# Walking a nanobody interface, one mutant at a time, on a polyketide cyclase/dehydrase family protein

The target is a polyketide cyclase/dehydrase family protein from Pseudomonadota, possibly one domain of a longer chain. The binder is a nanobody, a single antibody domain that usually grips its target through three loops, CDR1, CDR2 and CDR3. Every structure below is a computer model, and every outcome is a ranking worked out from those models, not a laboratory measurement.

Target sequence: MEDVNVSVVRELNAPVDAVWDVVSDFGNVSWAMPGAKVDVIGEGPGMIRRLHMPDGGSVEEVLETRDATARSFSYTIPGDMPMPVSNFRAWVQLEPVGGNGTRVSWNASAKALPGSSGAEGQAIFEGLYGQLIDSLEAHLATV

Starting nanobody: QVQLQESGGGLVQPGGSLRLSCAASGTISKFSLLGWYRQAPGKERELVASILSSFFIEYAESVEGRFTISRDNVKNTLYLQMNSLKPEDTAMYYCRDFKSGSWGQGTQVTVSS

Modelled complex:
């Protein structure tokens, strides 16, 4: 099976603590999916956010690690996926840039299942993470 | 296994519009990423647009603002509204269900100058 590896890096004009407060609140995705139904099960590492799509179906994301000192967190998707990948793991790293900026790294790894390719999976997640960071930037501009 | 069939292609003048449909003969998961690809003569097949839901829609830069992808999970159908068509949009258009890996057989779009 081919590897899927994704790394999207963006610099945002927002302080690192402000960015961290938004993205590390694992159960709150309103900045990315306004109005979406989200079930939150548990607290801290091992907690689940179940993201419901408007027309049915859901993604369950499981918080793996969260380290406020390192400003990083990671999560997995052990269940059903909307595309043919397995072993999905994502991790997010923030780094301060000057006094009022943040470098966001949104990364993932997976395996492409038969009938798909690593390159196809990489392109899809690159687009999704680019849009996700666009939503983050837009949200931070309103706070 | 999902079988996909595109329709709605044809010959159109520059600046015109077409609406493509992709009907499925099997069950498409409501939780499957769906997409339109196109292939022009002598070129590789390229992704034009993809949709999971209203929260997750992506377009190729060359079609953004002109094309609109949508899905109807009740009718089990994927759509591509193509406006402001250019000769460069001439291609065979294919739908894809990413989760099953299925492709349609394609529908030809020809934009004559």
């Amino acid at each position: 099976m081919e590897d899927v590896n994704v790394s999207v890096v963006r610099e945002l004009n927002a302080p690192v603590d402000a960015v961290w407060d938004v993205v590390s609140d694992f159960g709150n995705v309103s900045w990315a999916m306004p109005g979406a139904k989200v079930d939150v099960i548990g607290e801290g590492p091992g907690m689940i956010r179940r993201l419901h799509m408007p027309d049915g179906g859901s993604v369950e994301e499981v918080l793996e690690t969260r380290d406020a000192t390192a400003r990083s967190f990671s999560y997995t998707i052990p269940g059903d996926m909307p595309m043919p990948v397995s072993n999905f793991r994502a991790w997010v790293q923030l780094e301060p840039v000057g006094g009022n900026g943040t470098r966001v790294s949104w990364n993932a790894s997976a395996k492409a299942l038969p009938g798909s390719s690593g390159a196809e999976g990489q392109a899809i997640f690159e687009g999704l993470y680019g849009q996700l960071i666009d939503s983050l930037e837009a949200h931070l501009a309103t706070v | 296994q999902v079988q996909l069939q595109e329709s709605g292609g044809g010959l159109v003048q520059p600046g015109g519009s077409l609406r493509l449909s992709c009907a499925a003969s099997g069950t498409i998961s409501k939780f499957s990423l769906l997409g339109w690809y196109r292939q022009a003569p002598g070129k590789e097949r390229e992704l034009v647009a993809s949709i999971l839901s209203s929260f997750f829609i992506e377009y190729a830069e060359s079609v953004e603002g002109r094309f609109t992808i949508s899905r109807d999970n009740v009718k089990n159908t994927l759509y591509l509204q193509m406006n402001s068509l250019k000769p460069e949009d001439t291609a065979m258009y294919y739908c894809r269900d990413f989760k099953s890996g299925s492709w349609g057989q394609g529908t030809q779009v020809t934009v004559s100058s």

Residues are numbered straight along each chain, not by an antibody scheme.

In the starting model, CDR1 lay over one strand and a nearby loop of the target: F31 covered M53, G57, S58, V59, D80, M81 and P82, while L33 paired backbone to backbone with P82 and touched I124. CDR2 reached across the target's M33 to A36 loop and its C-terminal helix. F55 sat against M33, P34, A36 and P54, F56 against M33, M53 and L128, and L52 and S53 against M53. CDR3 brought charge: R96 formed a salt bridge with E120 and a hydrogen bond to the backbone of G115, and K99 formed a salt bridge with D80. F98 lay on M83, E120 and I124.

This design was the first incumbent. Each mutant was compared with the incumbent of its moment and replaced it only if it ranked higher.

## 1. F56Y and I57L

Both mutations were in CDR2. F56 packed against the target's M33, M53 and L128, while I57 used its backbone to hydrogen-bond with Q131.

The mutant ranked about level with the incumbent, which stayed in place. Y56 kept only L128, and L57 kept the backbone bond to Q131. Elsewhere, F98 picked up P84 and K99 gained a hydrogen bond to the backbone of M81. A likely reason for the tie is that both swaps were mild: tyrosine is still aromatic, and leucine is about the size of isoleucine.

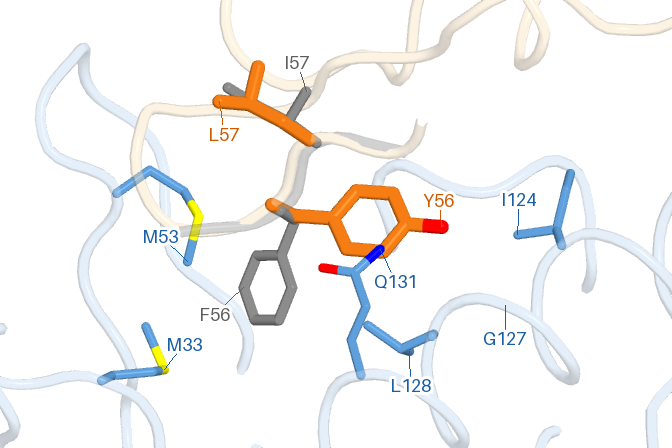
F56Y and I57L, with the old side chains in gray, the new ones in orange and target residues including M33, M53, L128 and Q131 in blue. In every panel, a dashed line is a polar contact in that particular model; a bond that most other predictions lack is treated as absent in the text.

## 2. F56I

This mutant changed F56 alone, the CDR2 residue resting on the target's M33, M53 and L128.

By the model it was less likely to bind than the incumbent, and it was dropped. I56 made only slight contact with L128, and the neighboring F55 lost its hold on P34. Isoleucine is smaller than phenylalanine and has no aromatic ring, which probably left this patch poorly covered.

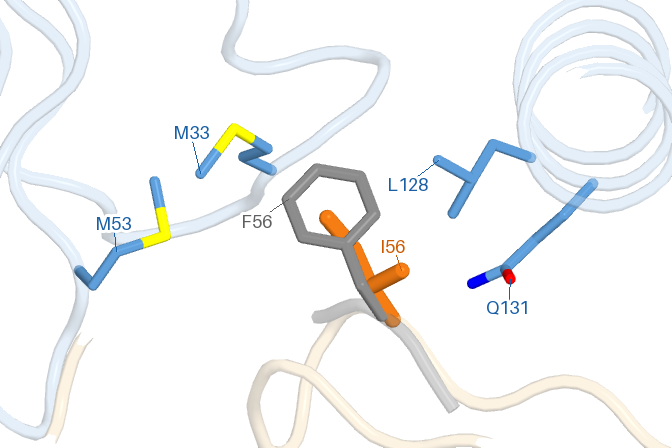
F56I beside target residues M33, M53, L128 and Q131.

## 3. F31L and F98W

One mutation fell in CDR1 and the other in CDR3. F31 spread over the target's M53, G57, S58, V59, D80, M81 and P82. F98 touched M83, E120 and I124.

The pair ranked lower, so the incumbent kept both phenylalanines. L31 no longer reached M53 or G57, whereas W98 held its old contacts and added P84 and G121. The loss of an aromatic ring at 31 may have mattered, but the two mutations came together and this result cannot separate them.

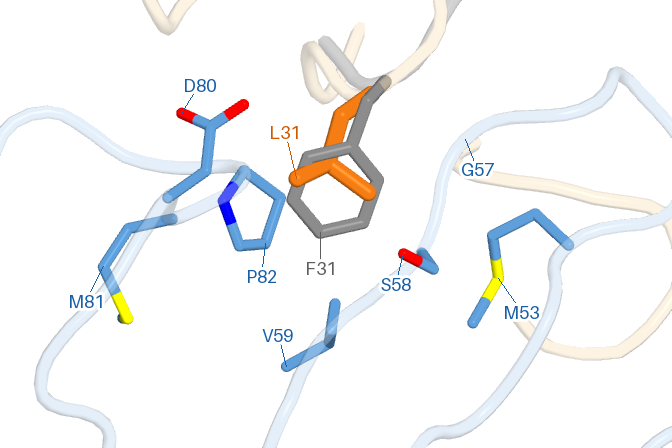
F31L beside target residues M53, G57, S58, V59, D80, M81 and P82.

## 4. S53N and F55Y

Both mutations were in CDR2. S53 sat against the target's M53, and F55 against M33, P34, A36 and P54.

This mutant ranked higher and became the new incumbent, carrying N53 and Y55 forward. Y55 kept all of its old packing, and its side chain added hydrogen bonds to the backbone of P34 and A36, with a further bond from its own backbone to Q131. N53 moved its contact to P54, while L52 and F56 let go of M53. Tyrosine offers an aromatic ring plus a polar hydroxyl, which plausibly suited this loop, though N53 may have contributed too.

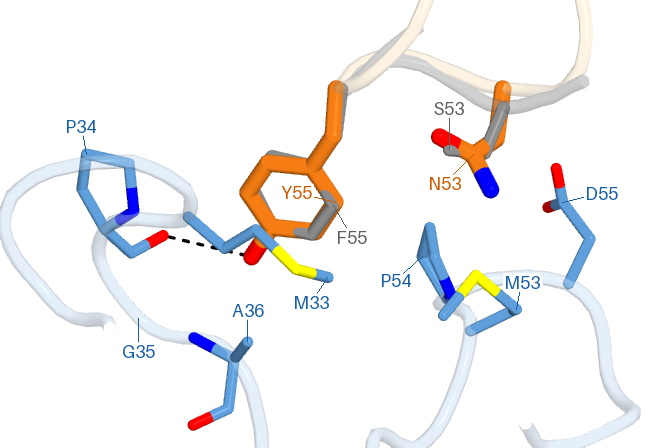
S53N and F55Y beside target residues including M33, P34, A36, M53 and P54.

## 5. Y55G

The mutation removed the side chain of Y55 in CDR2, which packed on the target's M33, P34, A36 and P54 and hydrogen-bonded to the backbone of P34 and A36.

The mutant ranked far lower, and the incumbent kept its tyrosine. The model could not settle on a trustworthy placement for the complex, so there are no new contacts to read. Glycine has no side chain to supply either the packing or the side-chain hydrogen bonds, which is the likely reason.

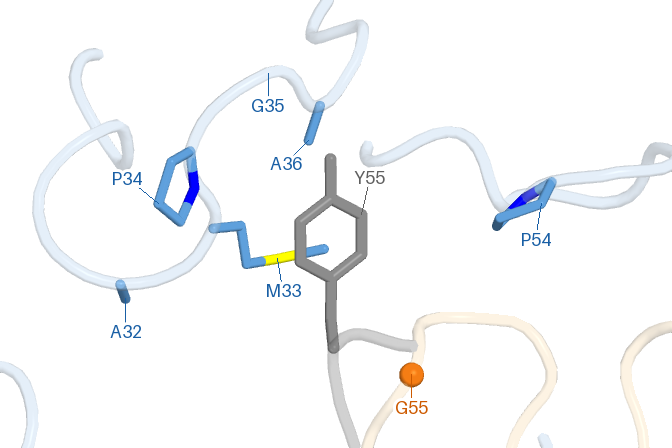
Y55G beside target residues including M33, P34, A36 and P54.

## 6. R96Y

R96, in CDR3, made a salt bridge with the target's E120 and a hydrogen bond to the backbone of G115. The mutation put tyrosine there.

By the model, this mutant was much less likely to bind, and R96 stayed. Once more the predicted complex was too uncertain to yield contacts. Tyrosine carries no positive charge to pair with E120, and that probably counted heavily.

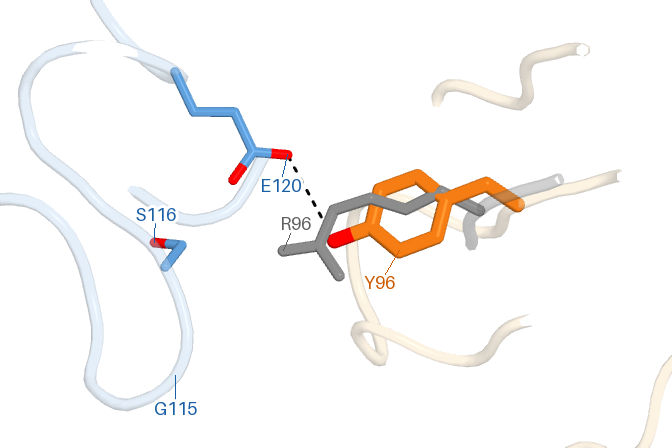
R96Y beside target residues G115, S116 and E120.

## 7. S32N

S32, in CDR1, only grazed the target's P82. The mutation made it asparagine, which is a little larger and still polar.

Nothing much separated this mutant from the incumbent in the ranking, and the incumbent was retained. N32 grazed P82 just as lightly. Nearby, K99 gained contact with L113 while F31 lost D80. The residue sat at the edge of the interface, so a modest polar swap probably had little to act on.

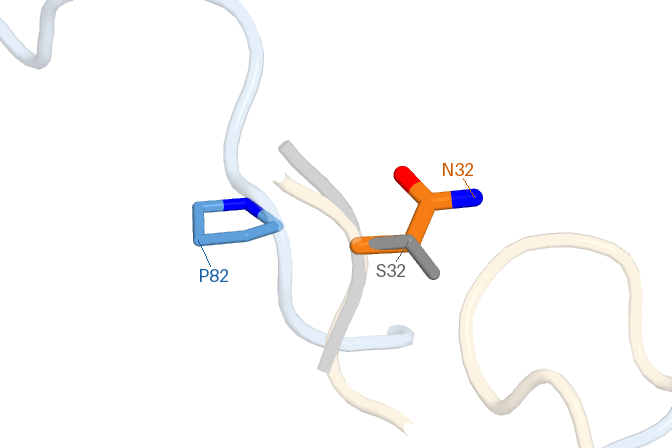
S32N beside target residue P82.

## 8. N53R

N53, one of the CDR2 residues now in the incumbent, rested on the target's P54. The mutation replaced it with arginine.

The mutant ranked far lower and was set aside. No reliable placement emerged, so the fate of the P54 contact is unknown. Arginine is much longer than asparagine and charged, and it may simply have been too bulky for this spot.

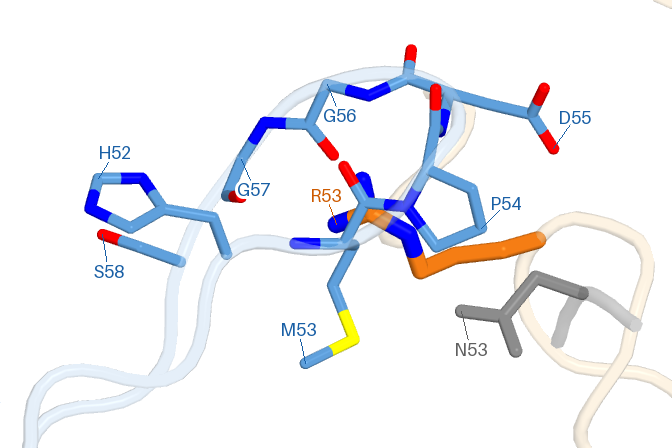
N53R laid onto the earlier design's pose, beside target residues including M53, P54, D55 and G57.

## 9. N53E and Y55T

Two CDR2 mutations came together here. N53 touched the target's P54. Y55 packed on M33, P34, A36 and P54, with side-chain hydrogen bonds to the backbone of P34 and A36.

Predicted binding became much less likely, and the incumbent kept N53 and Y55. The model gave no dependable contacts for either new residue. Threonine is small and has no aromatic ring, so it probably could not replace tyrosine, but how much E53 added to the harm cannot be told.

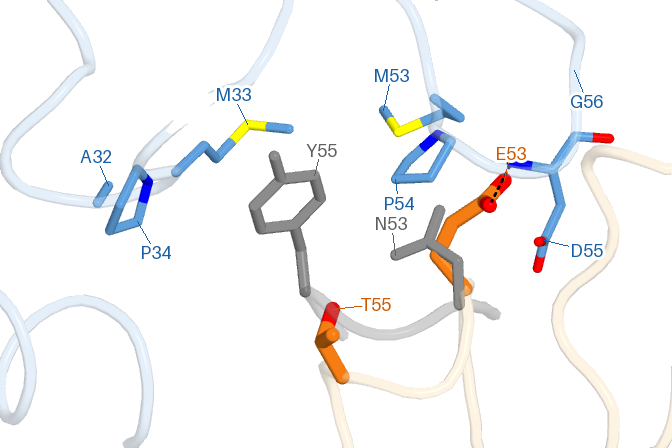
N53E and Y55T beside target residues including M33, P34, M53, P54 and D55.

## 10. K99S

K99, in CDR3, formed a salt bridge with the target's D80. The mutation substituted serine.

This mutant ranked far below the incumbent, which kept its lysine. S99 only brushed P82. L33 gained contact with M83 and N73 a hydrogen bond to D55, but neither rescued the ranking. Serine is short and uncharged, so the lost pairing with D80 is the likely cause.

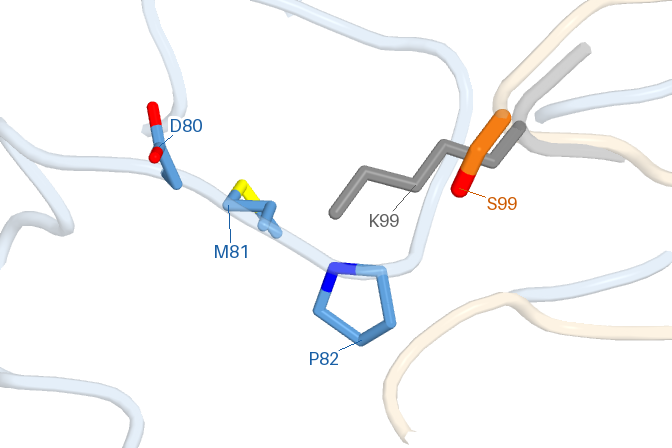
K99S beside target residues D80, M81 and P82.

## 11. Y55L

The mutation again fell on Y55 in CDR2, with its packing on the target's M33, P34, A36 and P54 and its hydrogen bonds to the backbone of P34 and A36. Leucine is greasy but not aromatic.

The mutant ranked lower, and Y55 remained. L55 held on to P54 alone. Leucine has neither the ring nor the hydroxyl, so it probably could not cover the loop or satisfy its polar backbone.

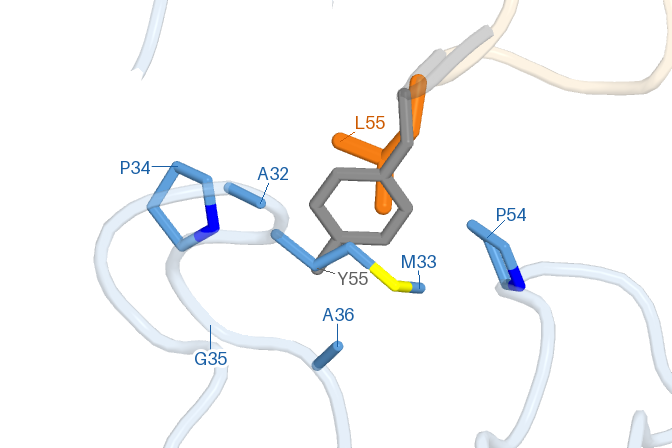
Y55L beside target residues including M33, P34, A36 and P54.

## 12. R96H

R96 was still bridging to the target's E120 and hydrogen-bonding to the backbone of G115. This mutation replaced it with histidine.

By the model, the mutant was much less likely to bind, so the arginine was kept. H96 scarcely met E120 and lost the bond to G115. F31 also let go of G57 and S58, while N73 gained a hydrogen bond to D55. Histidine is shorter than arginine and usually mostly uncharged at neutral pH, which likely made it a weak partner for E120.

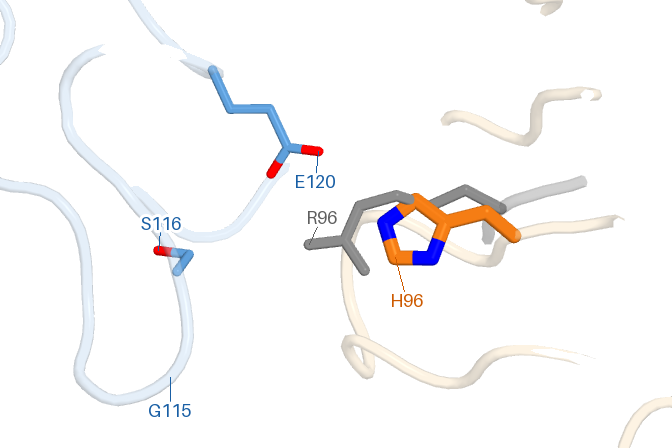
R96H beside target residues G115, S116 and E120.

## 13. F98I

In the incumbent, F98 of CDR3 packed on the target's P84, E120 and I124. The mutation traded its ring for a smaller, branched side chain.

The mutant ranked higher and became the incumbent, so I98 was carried forward. I98 itself touched only P84, but L33 gained M83 and F56 regained M53. The smaller side chain may have let its neighbors settle closer, though the contacts offer only a hint of that.

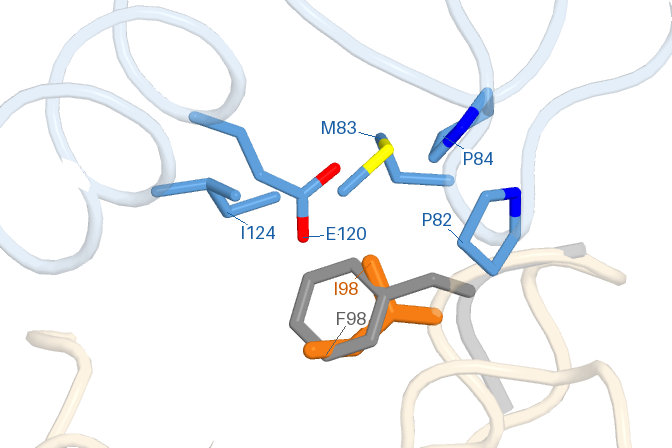
F98I beside target residues P82, M83, P84, E120 and I124.

## 14. E58I

E58, at the end of CDR2, lay against G127, L128 and Q131 on the target's helix. The mutation exchanged its negative charge for a greasy side chain.

This mutant outranked the incumbent and took its place, adding I58. The new residue packed on I124, G127 and L128. I98 also gained I124, and the backbone of I57 regained its hydrogen bond to Q131. An uncharged, nonpolar side chain probably suits I124 and L128 better than glutamate does.

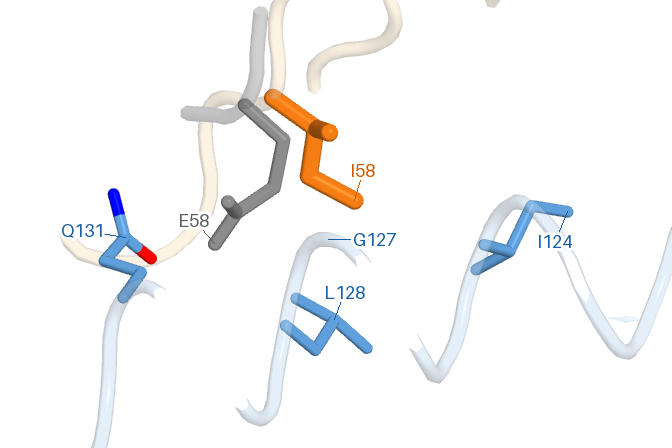
E58I beside target residues I124, G127, L128 and Q131.

## 15. Y55K

Y55 still packed on the target's M33, P34, A36 and P54 and hydrogen-bonded to the backbone of P34 and A36. The mutation tried lysine, which is long and positively charged.

It ranked lower, leaving the incumbent unchanged. K55 had only faint contact with P54, and the hydrogen bonds were gone. Lysine has length but no aromatic ring, and its charge probably gained little against these largely nonpolar side chains.

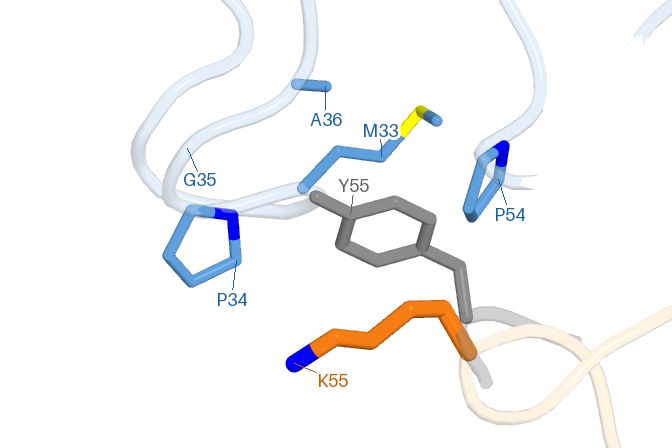
Y55K beside target residues M33, P34, G35, A36 and P54.

## 16. L52I

L52, in CDR2, packed on the target's P82. The mutation was a swap between side chains of the same size and greasiness, differing in where they branch.

The mutant ranked far lower, and L52 stayed. I52 still packed on P82, and the only change listed nearby was F31 losing D80. These contacts do not explain so large a drop.

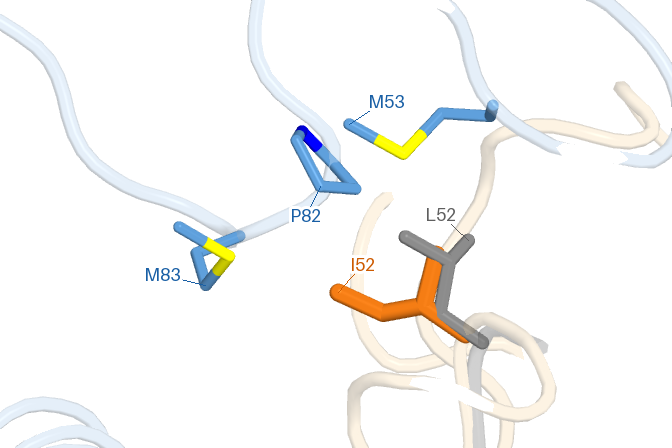
L52I beside target residues M53, P82 and M83.

## 17. L33M

L33, in CDR1, paired backbone to backbone with the target's P82 and packed on M83 and I124. The mutation introduced methionine, also nonpolar but more flexible.

The ranking came out about even, and the incumbent kept L33. M33 in the binder reproduced every one of those contacts. Similar size and greasiness probably account for the tie.

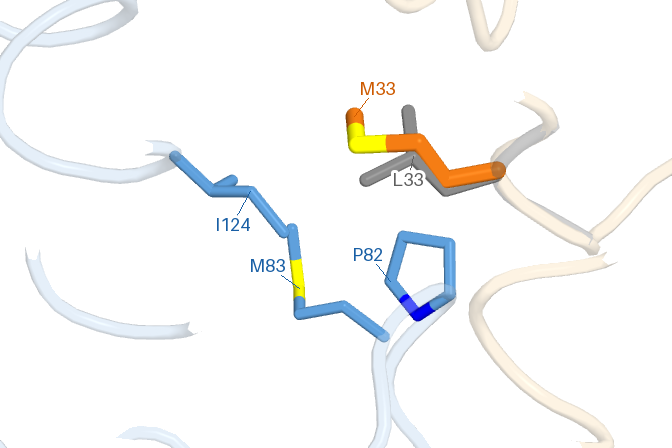
L33M beside target residues P82, M83 and I124.

## 18. F31L

This time F31 was changed on its own. In the incumbent it covered the target's M53, G57, S58, V59, D80, M81 and P82.

The mutant was less likely to bind, by the model, and F31 was retained. L31 kept V59, D80, M81 and P82 but lost M53, G57 and S58. L33 gained P82, and the backbone bond to Q131 passed from I57 to Y55. Leucine is smaller and lacks the flat ring, so it probably could not span the whole patch.

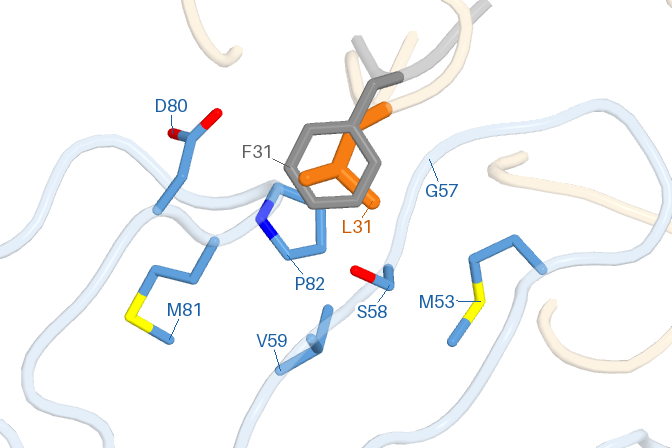
F31L beside target residues M53, G57, S58, V59, D80, M81 and P82.

## The final design

The best design overall was the incumbent from the E58I mutant. It differed from the start by S53N, F55Y, E58I and F98I, ranked far higher than the start, and had a confidently predicted interface. Whether it binds in reality is unknown.

Final nanobody: QVQLQESGGGLVQPGGSLRLSCAASGTISKFSLLGWYRQAPGKERELVASILNSYFIIYAESVEGRFTISRDNVKNTLYLQMNSLKPEDTAMYYCRDIKSGSWGQGTQVTVSS

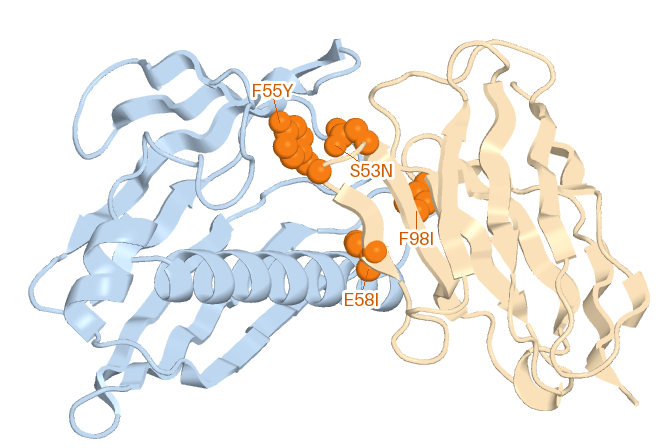
The whole final complex, with the target in pale blue, the binder in pale orange and the side chains that differ from the start as orange spheres.

## What this target wants from a binder

The predictions favor matching charge at two places. Position 96 wants arginine, facing the target's E120 and G115; tyrosine and histidine both fell far behind. Position 99 wants a positive charge for D80, and serine was a poor stand-in.

Position 55 wants tyrosine, whose ring covers M33, P34, A36 and P54 while its side chain bonds to the loop's backbone. Glycine, leucine and lysine all ranked lower, as did threonine when paired with N53E. Position 31 wants phenylalanine over the strand and the D80 to P82 loop. Position 56 favors an aromatic residue: isoleucine ranked lower, while tyrosine held level alongside I57L.

Toward the helix, the predictions favor isoleucine at 58 over glutamate, and isoleucine at 98 over phenylalanine. Tryptophan at 98 was tried only together with F31L, so its own effect remains open. Position 52 should stay leucine, for reasons the contacts do not show, while 33 tolerates methionine and 32 tolerates asparagine.

At 53, asparagine arrived with F55Y, so its own benefit is unproven, but arginine there is best avoided. More broadly, avoid giving up the charges that face E120 and D80, or trimming the aromatic rings at 31 and 55.